Side-chain swaps in an antibody Fv against FosB

The target is the metallothiol transferase FosB from Bacillota, whose residues appear without a prefix: MIKGINHITYSVSNIAKSIEFYRDILGADILVESETSAYFNLGGIWLALNEEKNIPRSEIKYSYTHIAFTISDNDFEDWYNWLKENEVNILEGRDRDIRDKKSIYFTDLDGHKLELHTGSLEDRLSYYKEAKPHMNFYI

The starting Fv is the first reference, with its heavy (H:) and light (L:) chains each numbered sequentially: VH: QVQLVQSGAEVKKPGASVKVSCKAFGYFINRYDIHWVRQAPGQGLEWVGWINPNSGDTNYAQKFQGRVTMTRDTSISTAYMELSRLRSDDTAVYYCARAPVKSLEFKIWGQGTMVTVSS VL: DIQMTQSPSSVSASVGDRVTIACRASESVGFYLNWYQQRPGKAPQLLIYAASNLQSGVPSRFSGSGSGTDFTLTINSLQPEDFATYYCQQAYREPTTFGGGTKLEIK

Modelled complex:
């Protein structure tokens, strides 16, 4: 039986700059560091960075694939302003109903897509059961 | 606008103490230490130590052990460095600087506080 | 403690010149070497971290290189605002230590 997410690994083009992004901008707790790698605790998840210089990275632009982290609704505007102040590449979001809750979509230095989200799965299911009755709900 | 603002210049006699303040503005992420670095007139930079403003943990350079005390007041986002038993060779500009916890990269510096020790 | 030695202690140069400043650590610091610029009467400012990475907002005419014990700061095509004192710093372990500085003066 799978018991949870063990870790996430990102390939980065410059380890020092990526450490700065995750540690200083996202507030990740650095656990291990070498010349080409780092381990963090980010929101309770083991995040690993491995440096790989000079590899193709253009295909990442074409995917919706991302990871989302939880933030409180009360912190949403502070996070948005903080990311903007630090010149983070903030992406345009999708059209949202107020019941979708709030999200900030952005990338790291190498184009990995990230999301800060104020809602939960329970919030989404409650909304969809009312607004989208054509979907199949198994819970 | 992240910035550090320090208290004004001080003139002290040998044997006295001085307490310099460093107030932080504009930070949302609070995972940093406040470091103190001094510079005697016409000379280079010398690290004094650091305080974590959240935990109150400190670490001092051996040269200053027993004479320096770093404290903080979290309610006003202010760190303090107190240096006791002053002597003429403590005359320097005292800077506060911020670094991420577990790092020694001083990206943000206060404007400096001149401390002059003379009889 | 890790001793940091900078050379030269001063250099005279003209606008448009290329200047190289050396920094040597008494033992290996890996890539944990930072460079600071200090203008007269001002606090130091971080230029380069981890030996070769430019801090945000630093012009590309600045570059850093080296690892271990020997490091270099290079300034290409000097500008009037570059006349200042430059310090290296080992960020490998406490107590963090600085080089003695290199004063860059206008010729």
């Amino acid at each position: 039986m799978i018991k949870g997410i063990n870790h996430i690994t990102y390939s980065v083009s410059n380890i020092a700059k990526s450490i700065e992004f995750y540690r200083d901008i996202l507030g990740a707790d650095i656990l291990v560091e070498s010349e080409t790698s780092a381990y963090f605790n980010l929101g309770g998840i083991w995040l690993a960075l491995n440096e790989e210089k000079n590899i193709p990275r253009s295909e990442i632009k074409y995917s919706y694939t991302h990871i989302a982290f939880t933030i409180s609704d009360n912190d949403f505007e502070d996070w948005y302003n903080w990311l903007k102040e630090n010149e983070v590449n903030i992406l345009e979001g999708r059209d949202r109903d107020i019941r979708d809750k709030k999200s900030i979509y952005f990338t790291d230095l190498d184009g990995h897509k990230l999301e800060l989200h104020t809602g939960s799965l329970e919030d989404r299911l409650s909304y969809y059961k009312e607004a989208k009755p054509h979907m199949n709900f198994y819970i | 606008q992240v910035q550090l603002v320090q208290s004004g210049a001080e003139v002290k006699k040998p044997g006295a103490s001085v307490k310099v303040s460093c107030k932080a503005f504009g930070y949302f992420i609070n995972r940093y230490d406040i470091h103190w670095v001094r510079q005697a007139p016409g000379q280079g930079l010398e690290w004094v130590g650091w305080i974590n403003p959240n935990s109150g943990d400190t670490n001092y350079a051996q040269k200053f052990q027993g004479r320096v005390t770093m404290t903080r007041d979290t309610s006003i986002s202010t760190a303090y460095m107190e240096l006791s038993r002053l002597r003429s060779d403590d005359t320097a500009v005292y800077y506060c600087a911020r670094a991420p916890v577990k790092s020694l990269e001083f990206k943000i510096w206060g404007q400096g506080t001149m401390v002059t020790v003379s009889s | 403690d890790i001793q940091m030695t900078q050379s030269p202690s001063s250099v005279s140069a003209s606008v448009g010149d290329r200047v190289t400043i050396a920094c040597r650590a008494s033992e290996s610091v890996g890539f944990y070497l930072n460079w600071y610029q200090q203008r007269p009467g001002k606090a130091p400012q971080l230029l380069i971290y981890a030996a070769s990475n430019l801090q945000s907002g630093v012009p590309s005419r600045f570059s850093g290189s080296g690892s271990g014990t020997d490091f270099t700061l290079t300034i290409n095509s000097l500008q009037p605002e570059d006349f200042a004192t430059y310090y290296c710093q080992q960020a490998y372990r406490e107590p963090t230590t600085f080089g003695g500085g290199t004063k860059l003066e206008i010729k």

Every structure and binding outcome here comes from computational prediction rather than measurement.

1. H:R31H, in CDR-H1, is predicted to bind worse. The arginine forms a salt bridge with D29 and a hydrogen bond to the backbone of G27. Histidine is shorter and mostly uncharged, so it probably cannot supply both interactions.

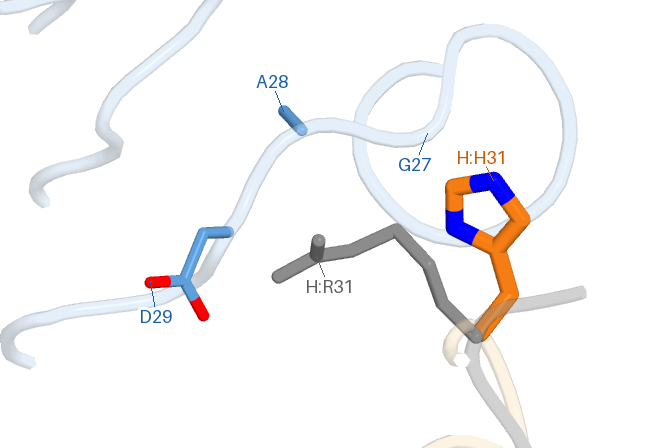
H:R31H overlaid on the reference pose, with the old side chain gray, the new one orange, and target residues G27, A28 and D29 blue. The close-ups each come from a single predicted structure, whose polar contacts are dashed; the text goes by what most predictions agree on, which may be fewer bonds.

2. Together, H:G26W and H:I29W in CDR-H1 are predicted to be very harmful. In the reference, H:G26 only grazes W82, while H:I29 rests against the helical residues W79 and W82. Two added indole rings may crowd this patch, but the variant has no reliable pose, and neither swap can be blamed alone.

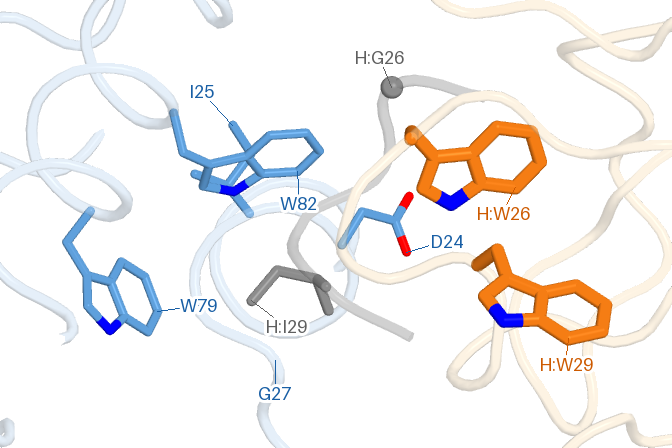
H:G26W and H:I29W overlaid on the reference pose near W79 and W82.

3. Pairing H:P100R in CDR-H3 with L:Q55H in CDR-L2 gives much worse predicted binding. The proline lies against R23 and D24, whereas the glutamine hardly reaches E20. That makes the proline swap the likelier cause, though this pair cannot separate the two.

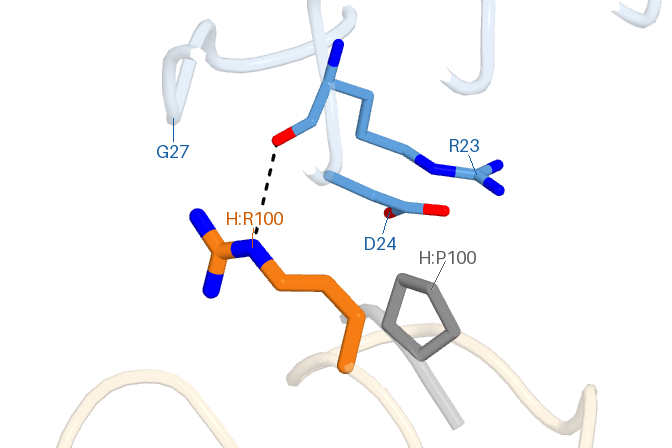
H:P100R beside R23, D24 and G27.

4. H:I29T is predicted to bind far worse. Threonine keeps the branched shape of isoleucine but is smaller and carries a hydroxyl. It presumably offers too little nonpolar surface to the rings of W79 and W82.

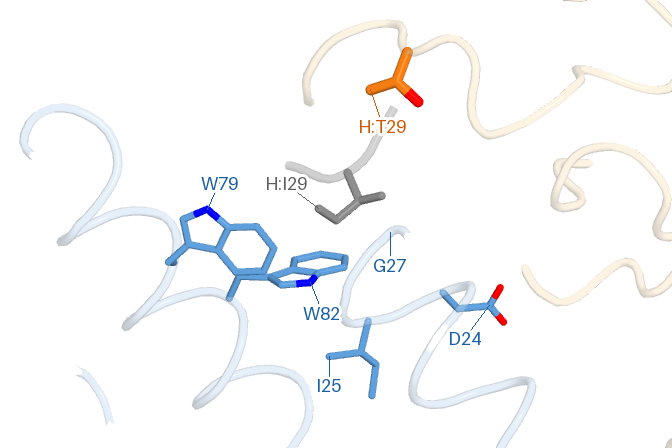
H:I29T overlaid on the reference pose near W79 and W82.

5. On its own, H:P100R is predicted to be very harmful, so the light-chain swap in variant 3 is not needed for a large loss. Arginine would bring a positive charge close to R23, where the proline packs. It also removes a backbone constraint that may shape CDR-H3.

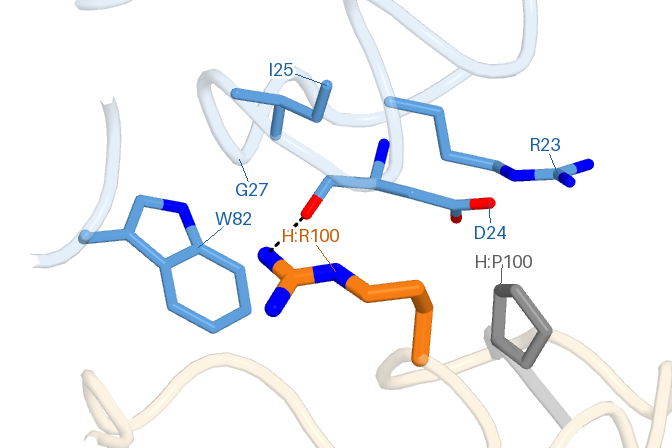
H:P100R with R23, D24, I25, G27 and W82.

6. The variant carrying H:S103D in CDR-H3 and L:Y49M in the framework is predicted to bind much worse. The serine only brushes R23, but the tyrosine packs against A16 and hydrogen-bonds to E20. Methionine has no hydroxyl to make that bond, a plausible cost, although the new aspartate may also contribute.

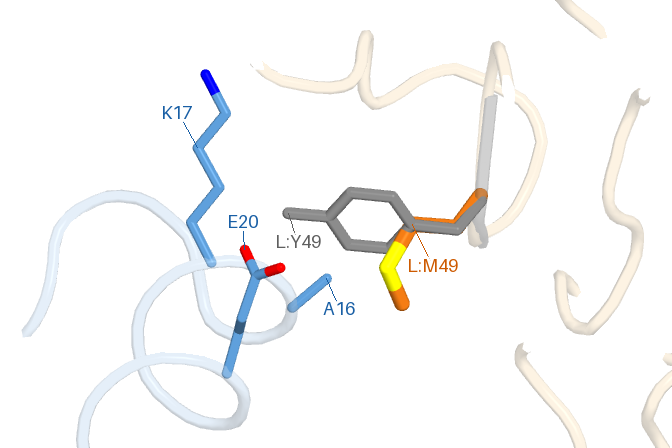
L:Y49M overlaid on the reference pose beside A16, K17 and E20.

7. Combining H:F28G in CDR-H1 with L:F31T in CDR-L1 is predicted to be strongly harmful. H:F28 covers D78, W79 and W82, while L:F31 lies against S34 and E35. Removing both rings probably strips packing from two separate patches, with the share of each unknown.

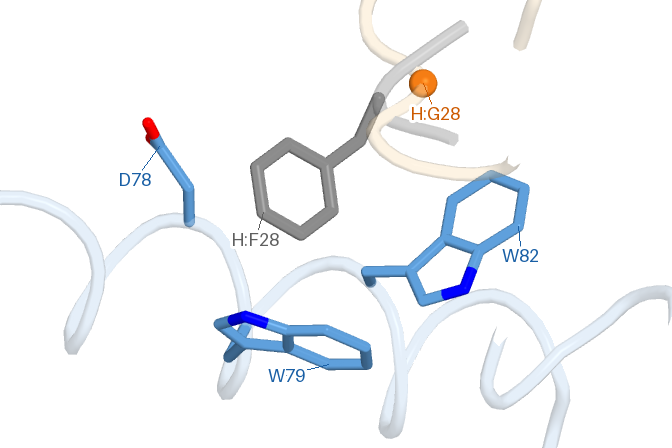
H:F28G beside D78, W79 and W82.

8. With L:G30V and L:Y32E in CDR-L1, the Fv is predicted to bind far worse. The glycine has only a glancing contact with E35, whereas the tyrosine packs against E33 and hydrogen-bonds to it. A glutamate could be repelled by these acidic residues, and valine could also strain the loop.

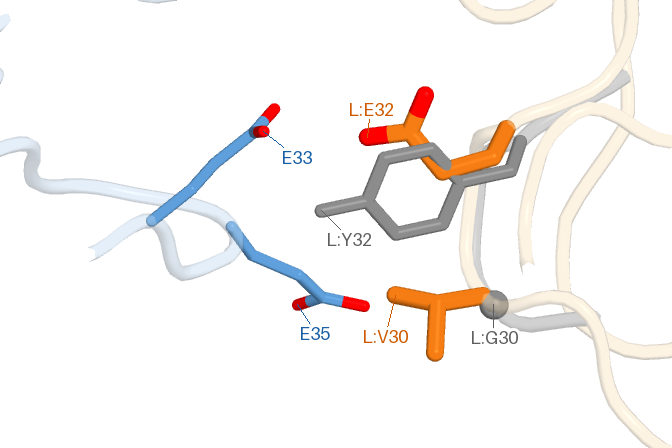
L:G30V and L:Y32E near E33 and E35.

9. H:F28D is predicted to be very harmful. Aspartate lacks the broad ring that meets W79 and W82, and it would place a negative charge near D78. Lost packing and repulsion are both reasonable explanations.

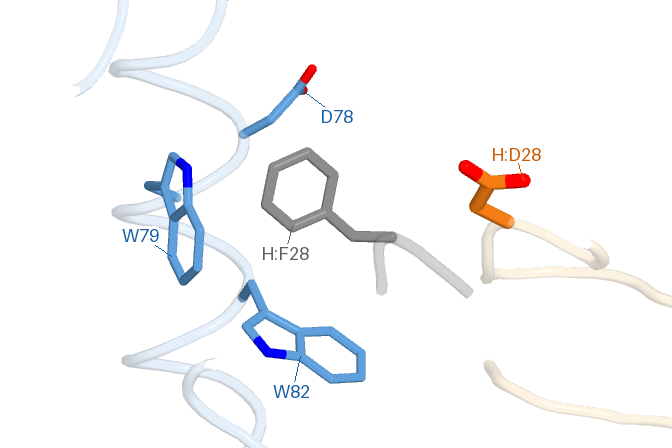
H:F28D overlaid on the reference pose beside D78, W79 and W82.

10. H:I29D together with L:G30I is predicted to bind much worse. Aspartate puts a charge where isoleucine meets the two tryptophans, which fits the poor showing of polar threonine there. The added bulk at L:G30, near E35, has no separate test.

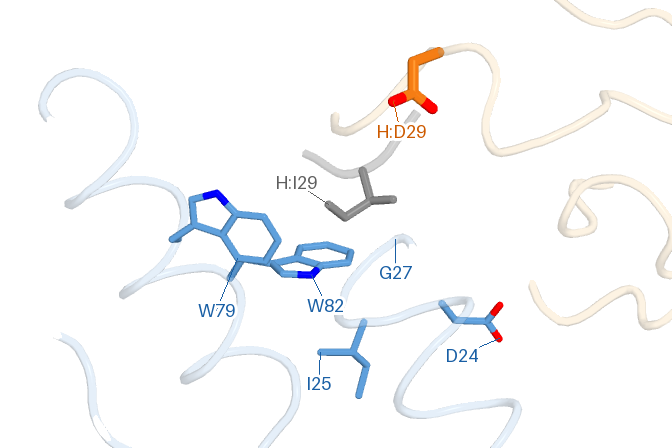
H:I29D overlaid on the reference pose near D24, W79 and W82.

11. The framework swap L:Y49I is predicted to be harmful. Isoleucine is hydrophobic enough to suit A16, but like methionine it cannot replace the hydrogen bond to E20. The position seems to need tyrosine's reach or hydroxyl, a reminder that framework residues can belong to an interface.

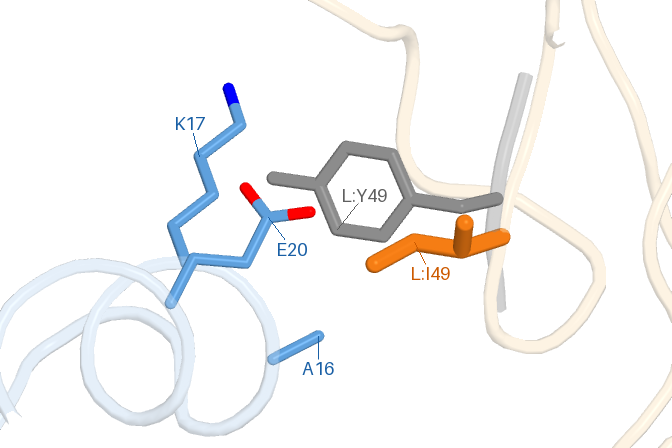
L:Y49I beside A16, K17 and E20.

12. For H:I29Y, predicted binding is worse, though the loss is smaller than with threonine. Tyrosine offers W79 and W82 ample nonpolar surface, but its long, flat side chain may fit less well than compact isoleucine. Shape appears to matter alongside hydrophobicity.

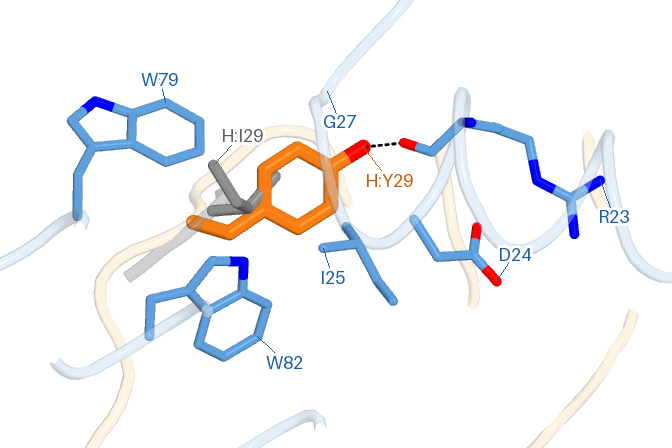
H:I29Y with R23, D24, W79 and W82.

13. H:K102I, in CDR-H3, is predicted to bind far worse. The lysine forms a salt bridge with D29, touches I30 and donates a hydrogen bond to its backbone. Isoleucine's side chain can make neither polar interaction, but the cost could also come from altered loop shape or less positive charge near an acidic surface.

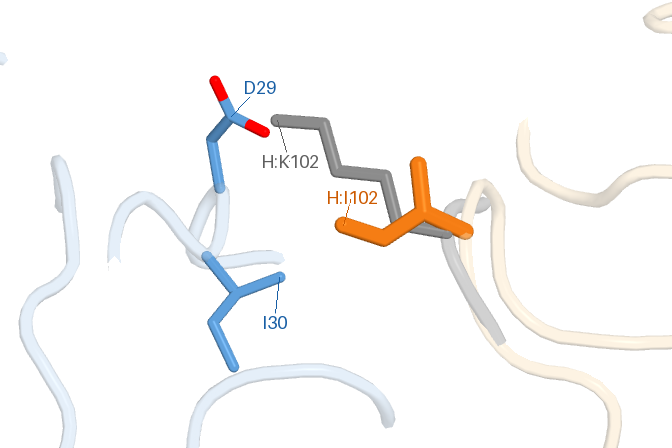
H:K102I overlaid on the reference pose beside D29 and I30.

14. L:F31W, in CDR-L1, is predicted to bind better, and this variant replaces the starting Fv as the reference. Tryptophan lies against S34 and E35, just as phenylalanine does. The unchanged partners do not explain the gain, although the larger ring may cover them more fully.

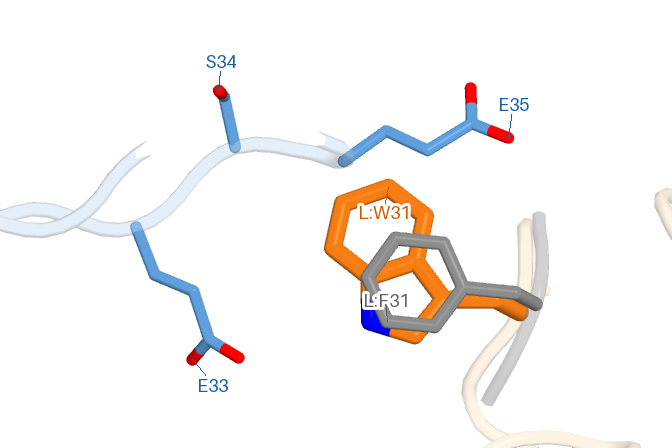
L:F31W beside E33, S34 and E35.

15. Made on the new reference, H:F28L is predicted to be very harmful. Leucine preserves hydrophobic character at the contact with D78, W79 and W82, but is smaller and not flat. Taken with the aspartate result, this suggests that the patch favors an aromatic ring.

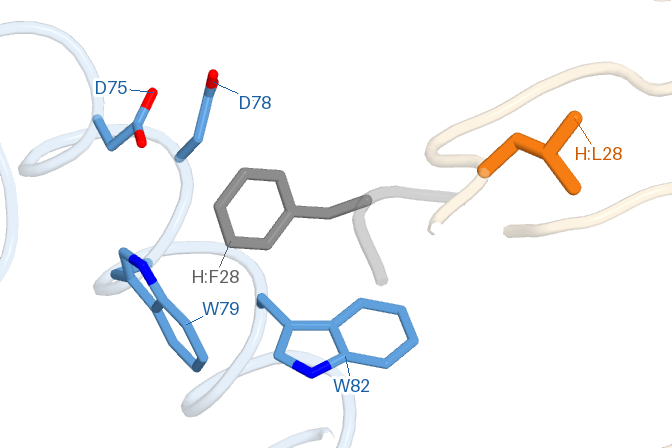
H:F28L with D75, D78, W79 and W82.

16. The CDR-H1 pair H:G26A and H:R31K is predicted to be helpful, and both join L:F31W in the reference. Neither glycine nor alanine at H:26 makes a lasting target contact here. Lysine keeps the salt bridge to D29 and the hydrogen bond to the G27 backbone, with less packing than arginine. Meanwhile H:K102 loses its contacts with D29 and I30, so these appear dispensable in this setting. The contacts do not account for the gain, and neither swap can take sole credit.

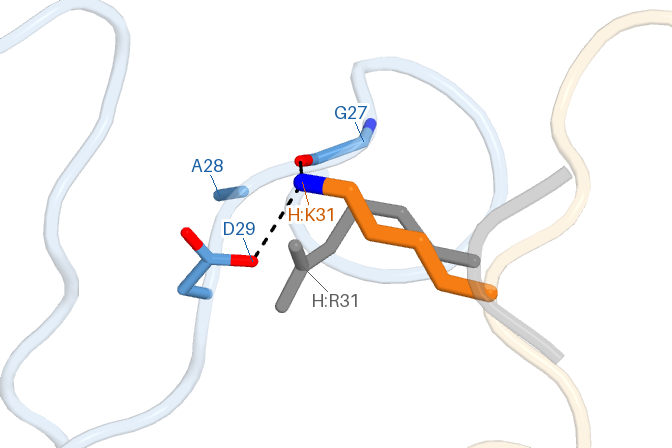
H:R31K beside G27, A28 and D29.

17. With L:Y32K in CDR-L1, the Fv is predicted to bind better, and the swap is kept. Tyrosine's packing and hydrogen bond with E33 give way to a salt bridge. Complementary charge is the likely reason, consistent with the loss in variant 8, which has glutamate here. Elsewhere, H:K31 gains packing against G27, and L:Y49 against E20.

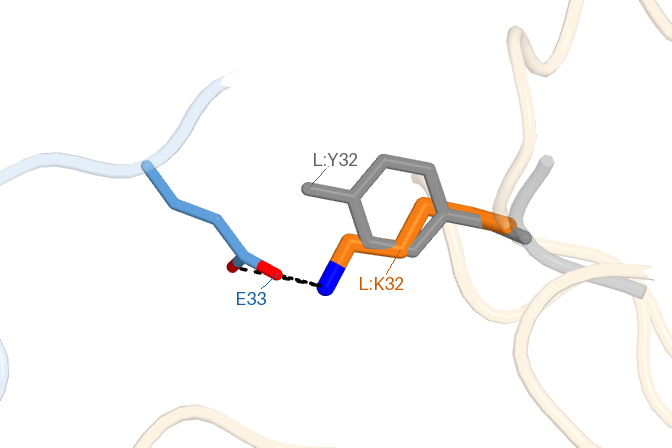
L:Y32K beside E33.

The best design overall carries H:G26A, H:R31K, L:F31W and L:Y32K. It is predicted to bind far better than the start, and its interface is modelled with confidence.

Its sequence is: VH: QVQLVQSGAEVKKPGASVKVSCKAFAYFINKYDIHWVRQAPGQGLEWVGWINPNSGDTNYAQKFQGRVTMTRDTSISTAYMELSRLRSDDTAVYYCARAPVKSLEFKIWGQGTMVTVSS VL: DIQMTQSPSSVSASVGDRVTIACRASESVGWKLNWYQQRPGKAPQLLIYAASNLQSGVPSRFSGSGSGTDFTLTINSLQPEDFATYYCQQAYREPTTFGGGTKLEIK

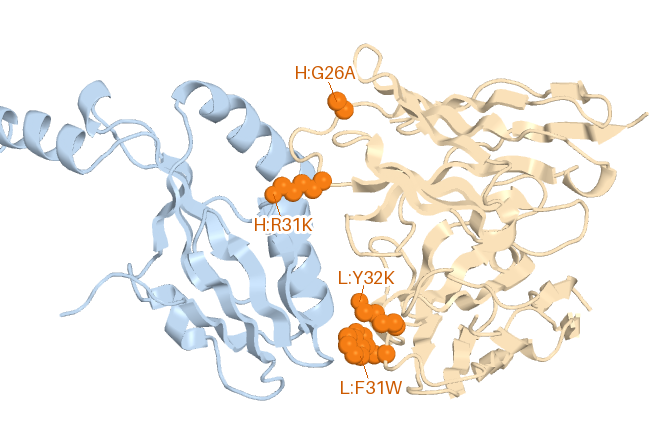
The final complex, with FosB pale blue, the Fv pale orange, and side chains that differ from the start as orange spheres.

Against the FosB helix bearing W79 and W82, the predictions favor closely fitted hydrophobic side chains: an aromatic phenylalanine at H:28 and a compact isoleucine at H:29. Along the helix running through A16 to D24, they favor tyrosine at L:49 and proline at H:100. In the final model, H:E105 also pairs with R23, and H:K107 with E20 and D24, although no variant tests those positions.

Along the acidic stretch from D29 to E35, the predictions favor long, positive side chains at H:31 and L:32, facing D29 and E33 respectively, with a broad tryptophan ring at L:31. Lysine is also preferred to isoleucine at H:102, even though its direct contacts do not persist.

The predictions argue against removing the rings at H:28 and L:49, putting polar or bulkier residues at H:29, and replacing the H:100 proline with arginine. They also suggest avoiding new negative charges beside D78 or E33, and keeping a positive partner for D29.